Ribonuclease H minibinder: following the edits one mutant at a time

The target is ribonuclease H from Aspergillaceae, and its sequence, which may be one domain of the protein, is: MPYKMEIFTDGGCRNNGQPGATGAAAAVFQFLNRTQTLTRYLSEAESPTSQRAELTGIIIALEEALRKYNRLYFYPYLQVTIYSDSQYAVRCMTVWRATWVQNGWRNSNGDPVANTDLLWEALQLQEEIEKNGVVHYAWIPRTQNTMADAAVNQRLDQRY
The starting design is an 84-residue minibinder: MLDPSKNQGALYVKDGKVVFDGKRLDQFKLSPVELAERILERAFGPDVKFDLAYDPKTQTVSVELTKKQAKRLFDNFDVILQEL

Co-folded model of the target and the binder:
């Protein structure tokens, strides 16, 4: 019987595209017995964008899913579902292997794909999980992602 | 079919003991004591014995675990619940 992890992710950025931008990312694990929220702040020094914050939320989810899986007493087949309200992030994660790996990481305009550092990190984590599992990405409307959205805003208000 | 909202808070620490809340686990077809025994056996194997205390007023089962045992139980609780 597969073990299922359902994880809601979000990211946000204040002053996006401007000097002084700050960001935050969140991953919310929905367990049968509890909800667990993880957040990460993206400081001005990291030059965050909303896209980078959204991808960071996915990275938090993948990292923690793998860490939790490695702590289990027994290792069932793992099914990770990551929910995001970012069409950008979902598209990145659902087409990266078939498209960007094959074309040298170029977008449809022929320019280098943005955020390849984060995308590569997410790829490595997903491949580790998929040694005995599968990762699915699902787009959801923001109205269905309220806990992750609140966690992002809360972390942004914290400013560290 | 399991309802995640019903299981919230089903496992917690109180007064130095790990507590199984039978009311939050009643969607399983086992008594609170049988459920706690099955969960503990799955987490620690059949050779580890536990002294369980059942409170019928609250429908809770309490057990003394070491910190290492409690961490292992909490780390595995979700996957064990999904197997039931």
């Amino acid at each position: 019987m597969p073990y299922k992890m359902e994880i809601f992710t979000d990211g946000g950025c204040r002053n996006n595209g401007q000097p002084g931008a700050t960001g935050a990312a969140a991953a919310v694990f929905q367990f049968l017995n509890r909800t667990q929220t993880l957040t990460r702040y993206l400081s001005e020094a990291e030059s965050p964008t909303s896209q980078r914050a959204e991808l960071t939320g996915i990275i938090i989810a993948l990292e923690e899913a793998l860490r939790k899986y490695n702590r289990l007493y027994f290792y069932p087949y793992l099914q990770v579902t990551i929910y995001s309200d970012s069409q950008y992030a979902v598209r990145c994660m659902t087409v990266w292997r078939a498209t960007w790996v094959q074309n040298g990481w170029r977008n449809s305009n022929g320019d280098p794909v943005a955020n390849t550092d984060l995308l590569w990190e997410a790829l490595q984590l997903q491949e580790e999980i998929e040694k005995n599992g599968v990762v699915h990405y699902a787009w959801i409307p923001r109205t269905q992602n309220t806990m992750a959205d609140a966690a992002v805003n809360q972390r942004l208000d914290q400013r560290y | 079919m399991l309802d995640p909202s019903k299981n919230q808070g089903a496992l917690y620490v109180k007064d130095g003991k790990v507590v199984f809340d039978g009311k939050r686990l009643d969607q399983f077809k086992l008594s609170p004591v049988e459920l706690a025994e099955r969960i503990l056996e799955r987490a620690f194997g059949p050779d580890v014995k536990f002294d369980l205390a059942y409170d019928p007023k609250t429908q809770t089962v309490s057990v003394e675990l070491t910190k290492k045992q409690a961490k292992r139980l909490f780390d595995n609780f979700d996957v064990i619940l999904q197997e039931l």
Every structure and every binding outcome described here is computed; none has been measured in the lab.

The first mutant carries one edit, K68E, in the binder's helix 3, and the starting design serves as the running best. K68E likely makes the binder, relative to the running best, a much looser binder, by prediction. Lys68 has no steady contact with the target, so no visible interaction is being given up. The edit turns a positive side chain into a negative one, and the model can no longer settle on a reliable way to dock the mutant. The contacts don't say why a residue away from the interface matters this much. The starting design remains the running best.

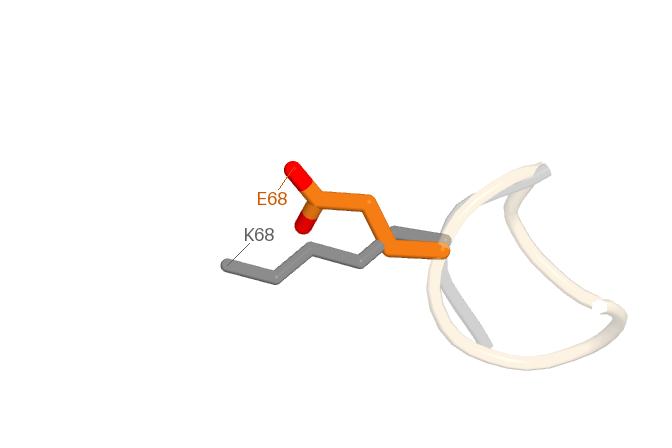
Close-up of K68E, with the old side chain in gray and the new one in orange; no target residue, which would be blue, is close enough to be drawn. The close-ups each come from a single predicted structure, whose polar contacts are dashed; a bond that most other predictions lack is treated as absent in the text.

The next mutant combines P4A, in the loop near the binder's N-terminus, with Q82N, in helix 3. Variant P4A + Q82N -> a large loss of predicted affinity. Before the edits, Pro4 rests against the target's Leu32. Gln82 lies against the target's Tyr3 and Leu32, and its side chain hydrogen-bonds to the backbone of the target's Lys4. Afterwards no dependable docked arrangement is predicted, so there are no new contacts to read. Both replacements are smaller than the originals, and asparagine, though it keeps the amide, may be too short to do glutamine's job. The two edits came together, so the loss can't be assigned to either. The running best is unchanged.

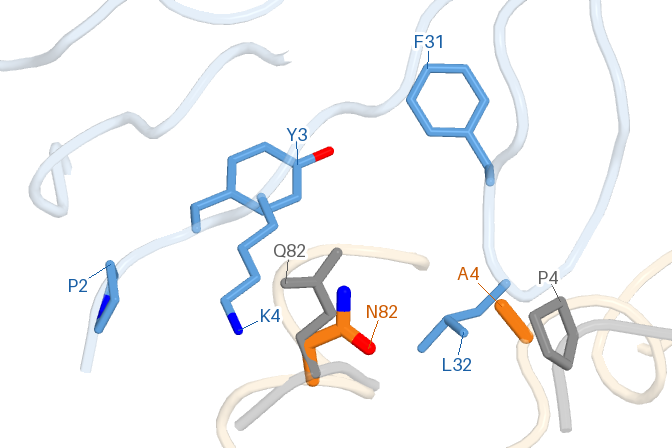
Close-up of P4A and Q82N, with the target's Pro2, Tyr3, Lys4, Phe31 and Leu32.

Now R42K, in helix 2, is paired with R72S, in helix 3. In the presence of R42K + R72S, binding to the target appears strongly diminished in the prediction. In the running best, Arg42 lies against the target's Phe74 and Arg72 against the target's Tyr73, so each arginine covers an aromatic ring. Lysine keeps the positive charge at position 42, but serine at 72 is short and uncharged and probably can't cover the tyrosine. The docking is no longer predicted with confidence, and this pair alone doesn't show which edit does the damage. The starting design stays in place.

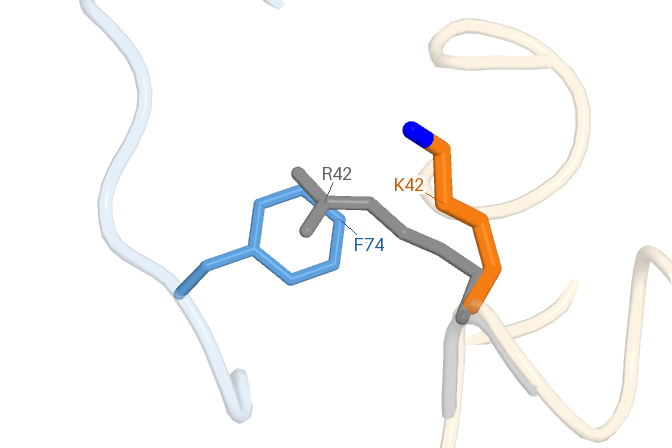
Close-up of R42K, with the target's Phe74.

L2I is a single, conservative edit in the N-terminal loop. Against the running best, the L2I variant loses heavily on predicted affinity. Leu2 sits against the target's Leu32, one oily side chain on another. Isoleucine is just as oily and about the same size, differing mainly in where it branches, yet the model loses its confident placement of the binder. The contacts don't explain so large a drop from so small a change. The edit isn't kept.

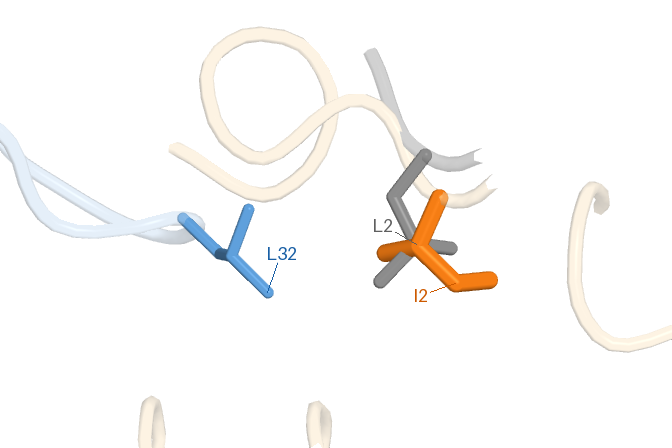
Close-up of L2I, with the target's Leu32.

D78Q changes a residue in helix 3. It likely makes the binder, relative to the running best, a much looser binder, according to the prediction. Asp78 is busy in the starting design: it hydrogen-bonds to the target's Tyr3, touches Tyr3 and Phe31, and hydrogen-bonds to the backbone of the target's Leu32. Glutamine is also polar, so it could in principle form hydrogen bonds, but it is longer and carries no charge. A likely reason for the loss is that this spot wants the compact, negative side chain. No reliable docked pose remains, and the edit is dropped.

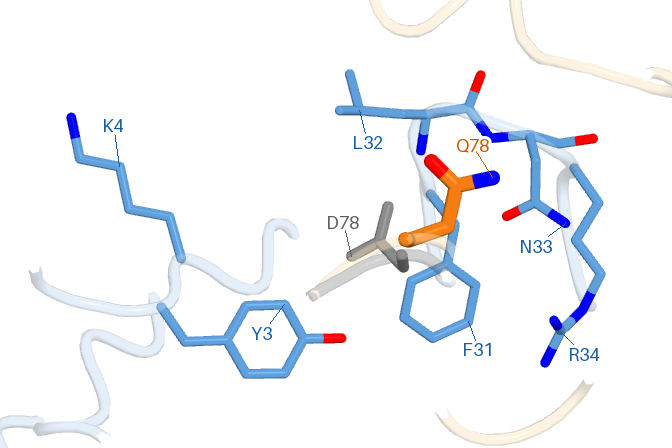
Close-up of D78Q, with the target's Tyr3, Lys4, Phe31, Leu32, Asn33 and Arg34.

Two neighbors in the N-terminal loop change together in the next mutant, N7D and Q8I. Variant N7D + Q8I -> a large loss of predicted affinity. Asn7 had rested on the target's Leu32 and Asn33, and Gln8 on the target's Arg34. Isoleucine replaces a polar side chain with an oily one beside a charged arginine, which is probably a poor match. Aspartate adds a negative charge at position 7. The model finds no trustworthy placement for the double mutant, and nothing here separates the two effects. The running best is still the starting design.

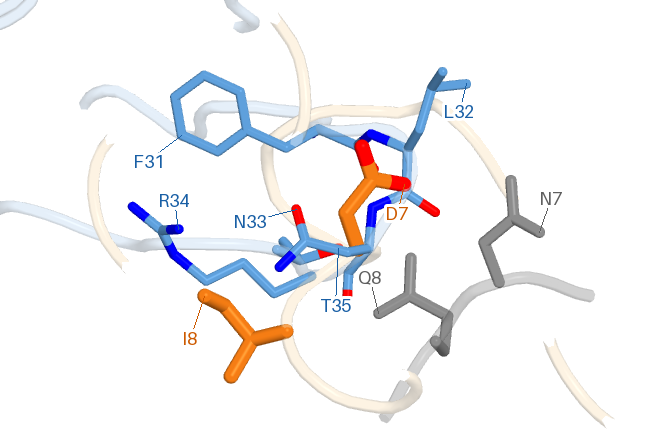
Close-up of N7D and Q8I, with the target's Phe31, Leu32, Asn33, Arg34 and Thr35.

Q8L + D78I edits the loop and helix 3 at once, putting an oily residue at each position. In the presence of these edits, binding to the target appears greatly diminished, again by prediction. Gln8 had been lying against the target's Arg34, while Asp78 held its hydrogen bonds to the target's Tyr3 and to the backbone of Leu32. Isoleucine's side chain can't form hydrogen bonds at all, so those of Asp78 can't be replaced. That may account for much of the loss, since D78Q fails by itself, but the share due to Q8L is unknown. With no confident docking, the mutant is set aside.

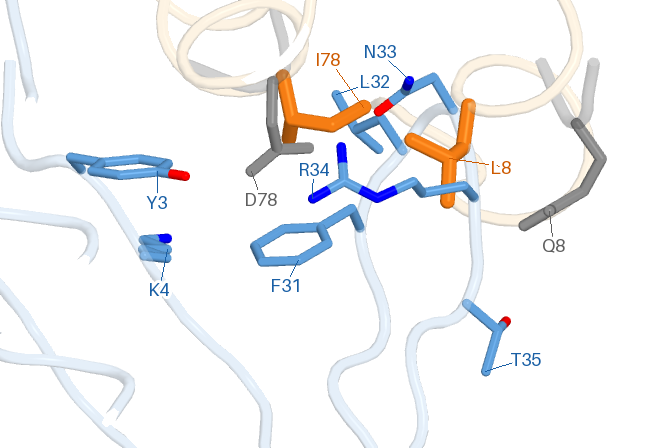
Close-up of Q8L and D78I, with the target's Tyr3, Lys4, Phe31, Leu32, Asn33, Arg34 and Thr35.

R72M tests position 72 of helix 3 by itself. Against the running best, the R72M variant loses on predicted affinity, and by a wide margin. Arg72 covers the target's Tyr73. Methionine is long and flexible enough to touch a ring too, but it has neither arginine's positive charge nor its ability to hydrogen-bond. The inference is that contact area alone isn't enough here. The predicted docking falls apart, and Arg72 stays.

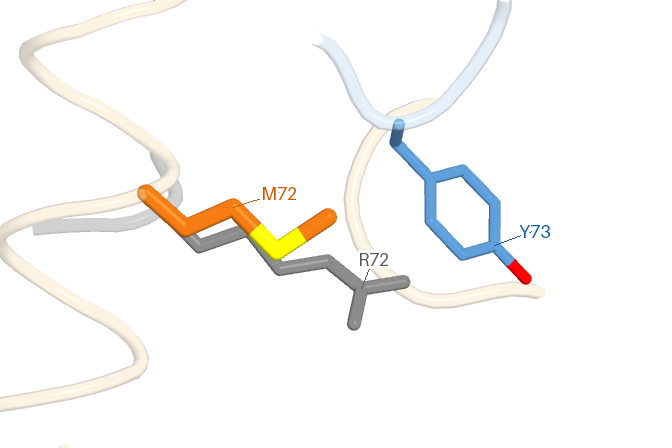
Close-up of R72M, with the target's Tyr73.

K6L is a single edit in the N-terminal loop. It likely makes the binder, relative to the running best, a much tighter binder, as modelled. Neither Lys6 nor Leu6 has a steady contact with the target, so the gain doesn't come from a new touch at this position. The changes are elsewhere. Leu2, Pro4 and Asn7 let go of the target's Leu32, while the backbone of Ala10 gains a hydrogen bond to the target's Asn33. In helix 3, Arg72 now hydrogen-bonds to the target's Tyr73, and Asp78 forms a salt bridge with the target's Arg34. These new polar contacts fit the better prediction, though how a leucine at position 6 leads to them isn't shown. K6L is carried forward, and the design that holds it becomes the running best.

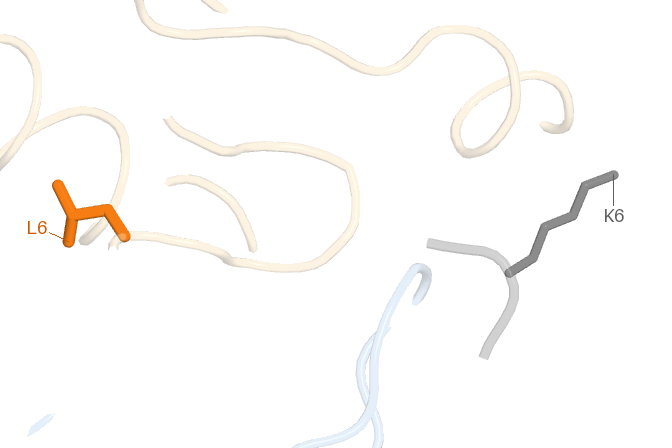
Close-up of K6L, with the old binder laid onto the new pose; no target residue is close enough to be drawn.

On this new background, D78Q returns, joined by E83Q near the end of helix 3. Variant D78Q + E83Q -> a large loss of predicted affinity. Asp78 now touches the target's Phe31 and pairs with the positive Arg34, and Glu83 lies against the target's Phe74. Both edits swap an acid for its neutral amide relative or a near equivalent. Glutamine at 78 can't form the salt bridge, which probably contributes, and D78Q had already failed alone on the earlier background. The effect of E83Q can't be isolated. The docking is no longer confident, and the K6L design remains the running best.

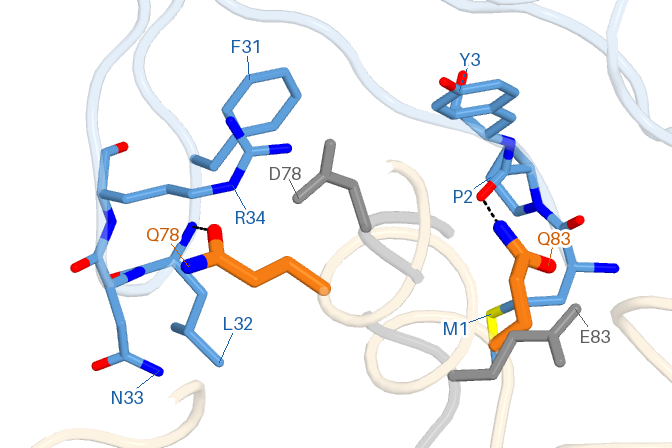
Close-up of D78Q and E83Q, with the target's Met1, Pro2, Tyr3, Phe31, Leu32, Asn33 and Arg34.

D75Q is a single edit in helix 3. In the presence of D75Q, binding to the target appears diminished in the prediction, a plain loss rather than a collapse. This time the model still docks the mutant, so the contacts can be compared. Asp75 both touches the target's Arg71 and forms a salt bridge with it; Gln75 keeps the touch but loses the salt bridge. The binder's own Lys71 also moves out of its unfavorable closeness to the target's Arg71, yet that relief doesn't rescue the prediction. The missing negative charge is the likeliest reason. Asp75 is kept.

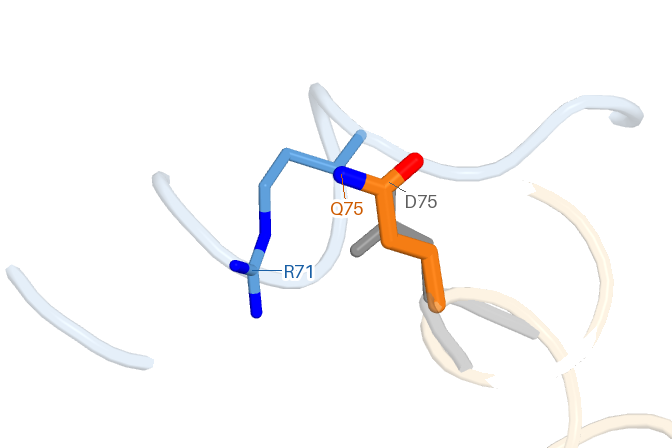
Close-up of D75Q, with the target's Arg71.

R42Y, in helix 2, is tried together with D75E, in helix 3. Against the running best, the R42Y + D75E variant loses heavily on predicted affinity. At both edited positions the contacts look preserved: Tyr42 still lies against the target's Phe74, and Glu75 still touches the target's Arg71 and keeps the salt bridge. What disappears is the hydrogen bond from Ala10's backbone to the target's Asn33. One lost bond seems a thin explanation for so large a drop, so the cause stays open, as does the share of each edit. The running best doesn't change.

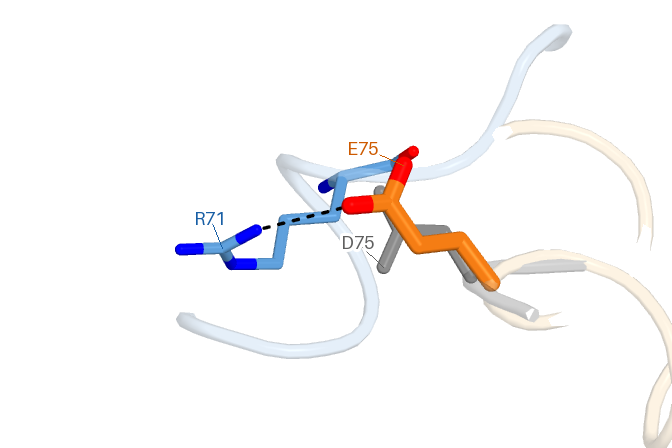
Close-up of D75E, with the target's Arg71.

L2I comes back in the next mutant, this time with E83M. The pair likely makes the binder, relative to the running best, a tighter binder, by prediction. Position 2 has no steady target contact before or after. At position 83, glutamate touched only the target's Phe74, whereas methionine reaches Met1, Tyr3, Phe74 and Pro76. An oily side chain suits this largely oily patch better than a charged one, which is a reasonable guess at the source of the gain. There are trade-offs: Arg42 leaves Phe74 but gains a backbone hydrogen bond to the target's Tyr73, and Arg72 loses its hydrogen bond to Tyr73. L2I failed alone on the starting design, where Leu2 did touch the target, but its effect here isn't separated from that of E83M. Both edits are carried forward alongside K6L.

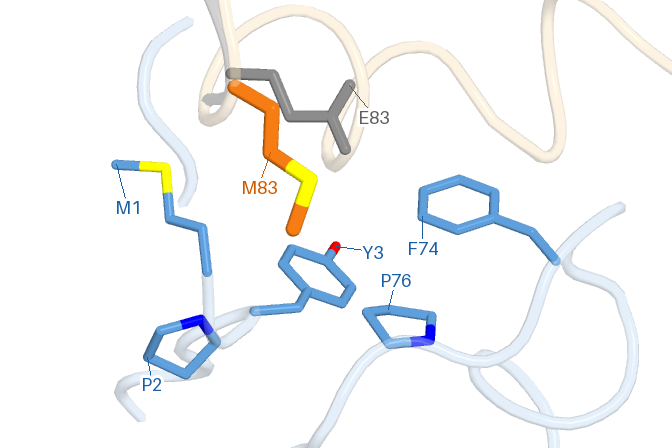
Close-up of E83M, with the target's Met1, Pro2, Tyr3, Phe74 and Pro76.

D78S + V79G changes two adjacent residues in helix 3. Variant D78S + V79G -> a large loss of predicted affinity. Asp78 touches the target's Phe31, hydrogen-bonds to Asn33 and forms a salt bridge with Arg34, while Val79 lies against Tyr3, Leu72 and Phe74. Serine has no charge to offer the arginine, and glycine has no side chain to fill the oily contact. Either shortfall could matter, and the pair doesn't tell them apart. The model has no dependable pose for the result, and the running best stands.

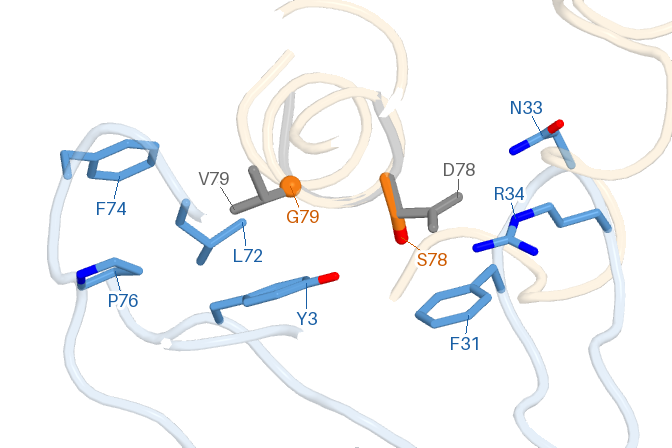
Close-up of D78S and V79G, with the target's Tyr3, Phe31, Asn33, Arg34, Leu72, Phe74 and Pro76.

The N-terminal loop changes again with N7K and Q8S. In the presence of N7K + Q8S, binding to the target appears enhanced in the prediction, a plain gain. Position 7 has no steady target contact before or after the edit. At position 8, glutamine's contact with the target's Arg34 gives way to a hydrogen bond from serine to the same arginine, so a small polar side chain seems to suit the site. Elsewhere, the backbone of Arg24 gains a hydrogen bond to the target's Asn33, Gln82 again touches Leu32, and Ala10 no longer rests on Asn33. The credit can't be divided between the two edits. Both are carried forward, joining L2I, K6L and E83M.

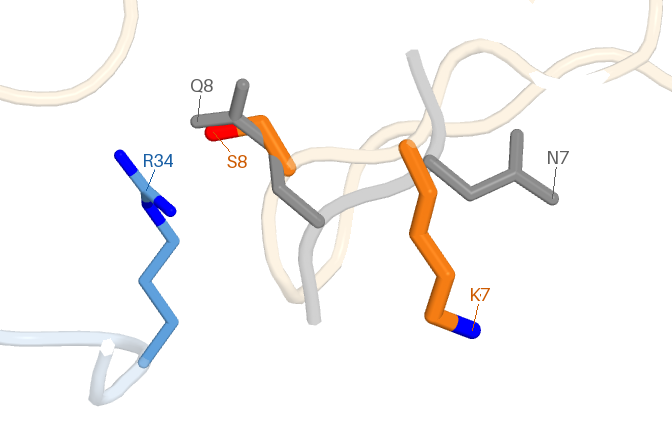
Close-up of N7K and Q8S, with the target's Arg34.

S8E + M83E places a glutamate at both of these recently changed positions. Against the running best, the S8E + M83E variant loses on predicted affinity by a wide margin. Ser8 hydrogen-bonds to the target's Arg34, and Met83 touches Met1, Tyr3, Phe74 and Pro76. A negative charge at 8 might be expected to suit an arginine, but any such benefit doesn't show. At 83, a charged side chain replaces an oily one on an oily patch, which may be the larger cost, though the pair can't prove it. No confident docking is predicted, and Ser8 and Met83 remain.

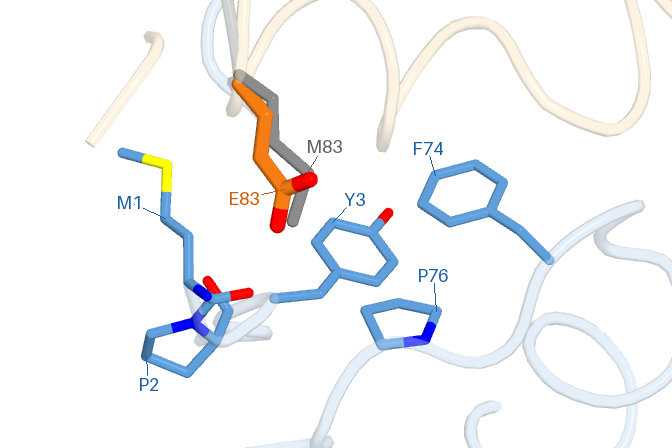
Close-up of M83E, with the target's Met1, Pro2, Tyr3, Phe74 and Pro76.

L25I, in helix 1, is combined with Q82F, in helix 3. The pair likely makes the binder, relative to the running best, a much looser binder, as computed. Leu25 has only a marginal contact with the target's Asn33. Gln82 does more: it touches Tyr3, Lys4 and Leu32, and its side chain hydrogen-bonds to the backbone of Lys4. Phenylalanine could add oily surface, but its side chain can't make that hydrogen bond, which is a plausible reason for the loss. The role of L25I is unresolved. The docking is again unreliable, and neither edit is kept.

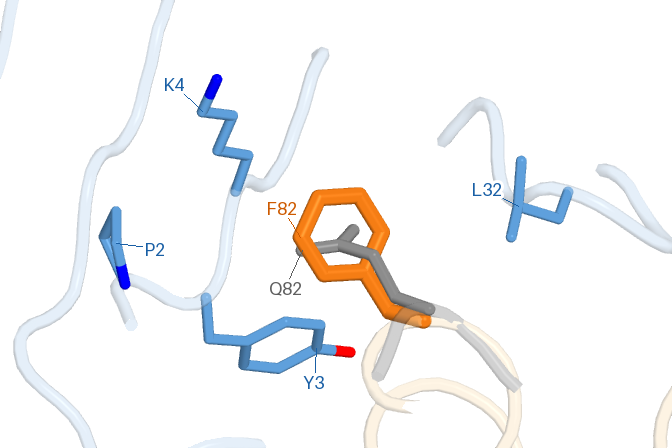
Close-up of Q82F, with the target's Pro2, Tyr3, Lys4 and Leu32.

R72Q + L81K changes two more positions in helix 3. Variant R72Q + L81K -> a large loss of predicted affinity. Arg72 lies against the target's Tyr73, and Leu81 against the target's Asn33. Glutamine can still hydrogen-bond but lacks arginine's charge, the same shortfall seen with methionine and serine at this position. Lysine at 81 replaces an oily side chain with a charged one, and its separate effect is unknown. The model can't place this mutant with confidence, and the running best holds.

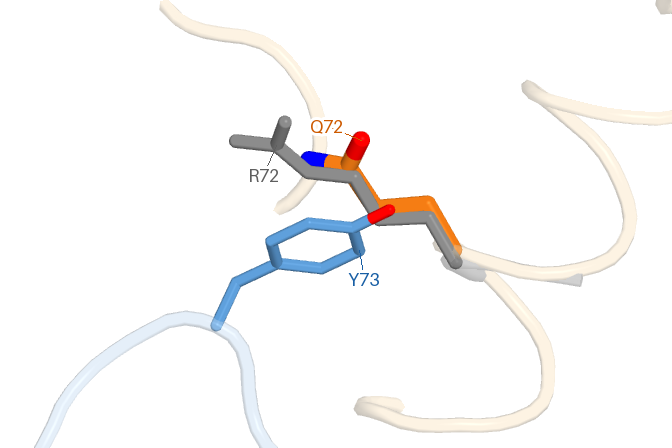
Close-up of R72Q, with the target's Tyr73.

The overall best is therefore the design carrying L2I + K6L + N7K + Q8S + E83M, which is predicted to bind far better than the starting design: MIDPSLKSGALYVKDGKVVFDGKRLDQFKLSPVELAERILERAFGPDVKFDLAYDPKTQTVSVELTKKQAKRLFDNFDVILQML

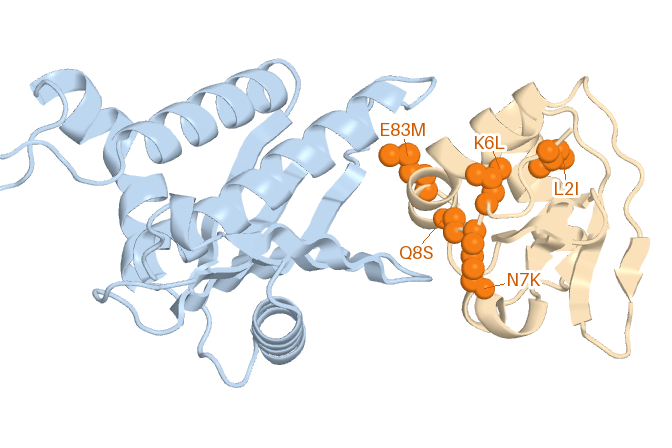
The whole final complex, with the target in pale blue, the binder in pale orange, and the side chains that differ from the start as orange spheres.

What this target wants from a binder, as far as the predictions go, is mostly decided along helix 3. They favor an acid at position 75, facing the target's Arg71: the neutral glutamine costs affinity on its own, while glutamate keeps the salt bridge but is tested only beside R42Y, in a mutant that fails. They favor aspartate at 78, near Phe31 and Arg34, since glutamine fails alone and isoleucine and serine fail in company. They favor arginine at 72, against Tyr73, where methionine fails alone and serine and glutamine fail in pairs.

Position 83 appears to want an oily side chain such as methionine against Met1, Tyr3, Phe74 and Pro76, though every edit there came with another. Position 82 seems to need glutamine's length and its hydrogen bond to the backbone of Lys4, with the same caution. Valine at 79 and leucine at 81 are best left oily, on similarly shared evidence.

In the N-terminal loop, the predictions favor a small, neutral, polar residue at 8, near Arg34; the oily and acidic choices appear only in failing pairs. Leucine at 6 is strongly favored although it touches nothing on the target, and K68E is strongly disfavored at another position without contacts, so residues outside the interface deserve care too. The main things to avoid are removing the acids that face the target's arginines, putting charge on the oily patch around Phe74, and assuming that a gentle swap is safe: L2I fails alone on one background and sits in an improved design on another.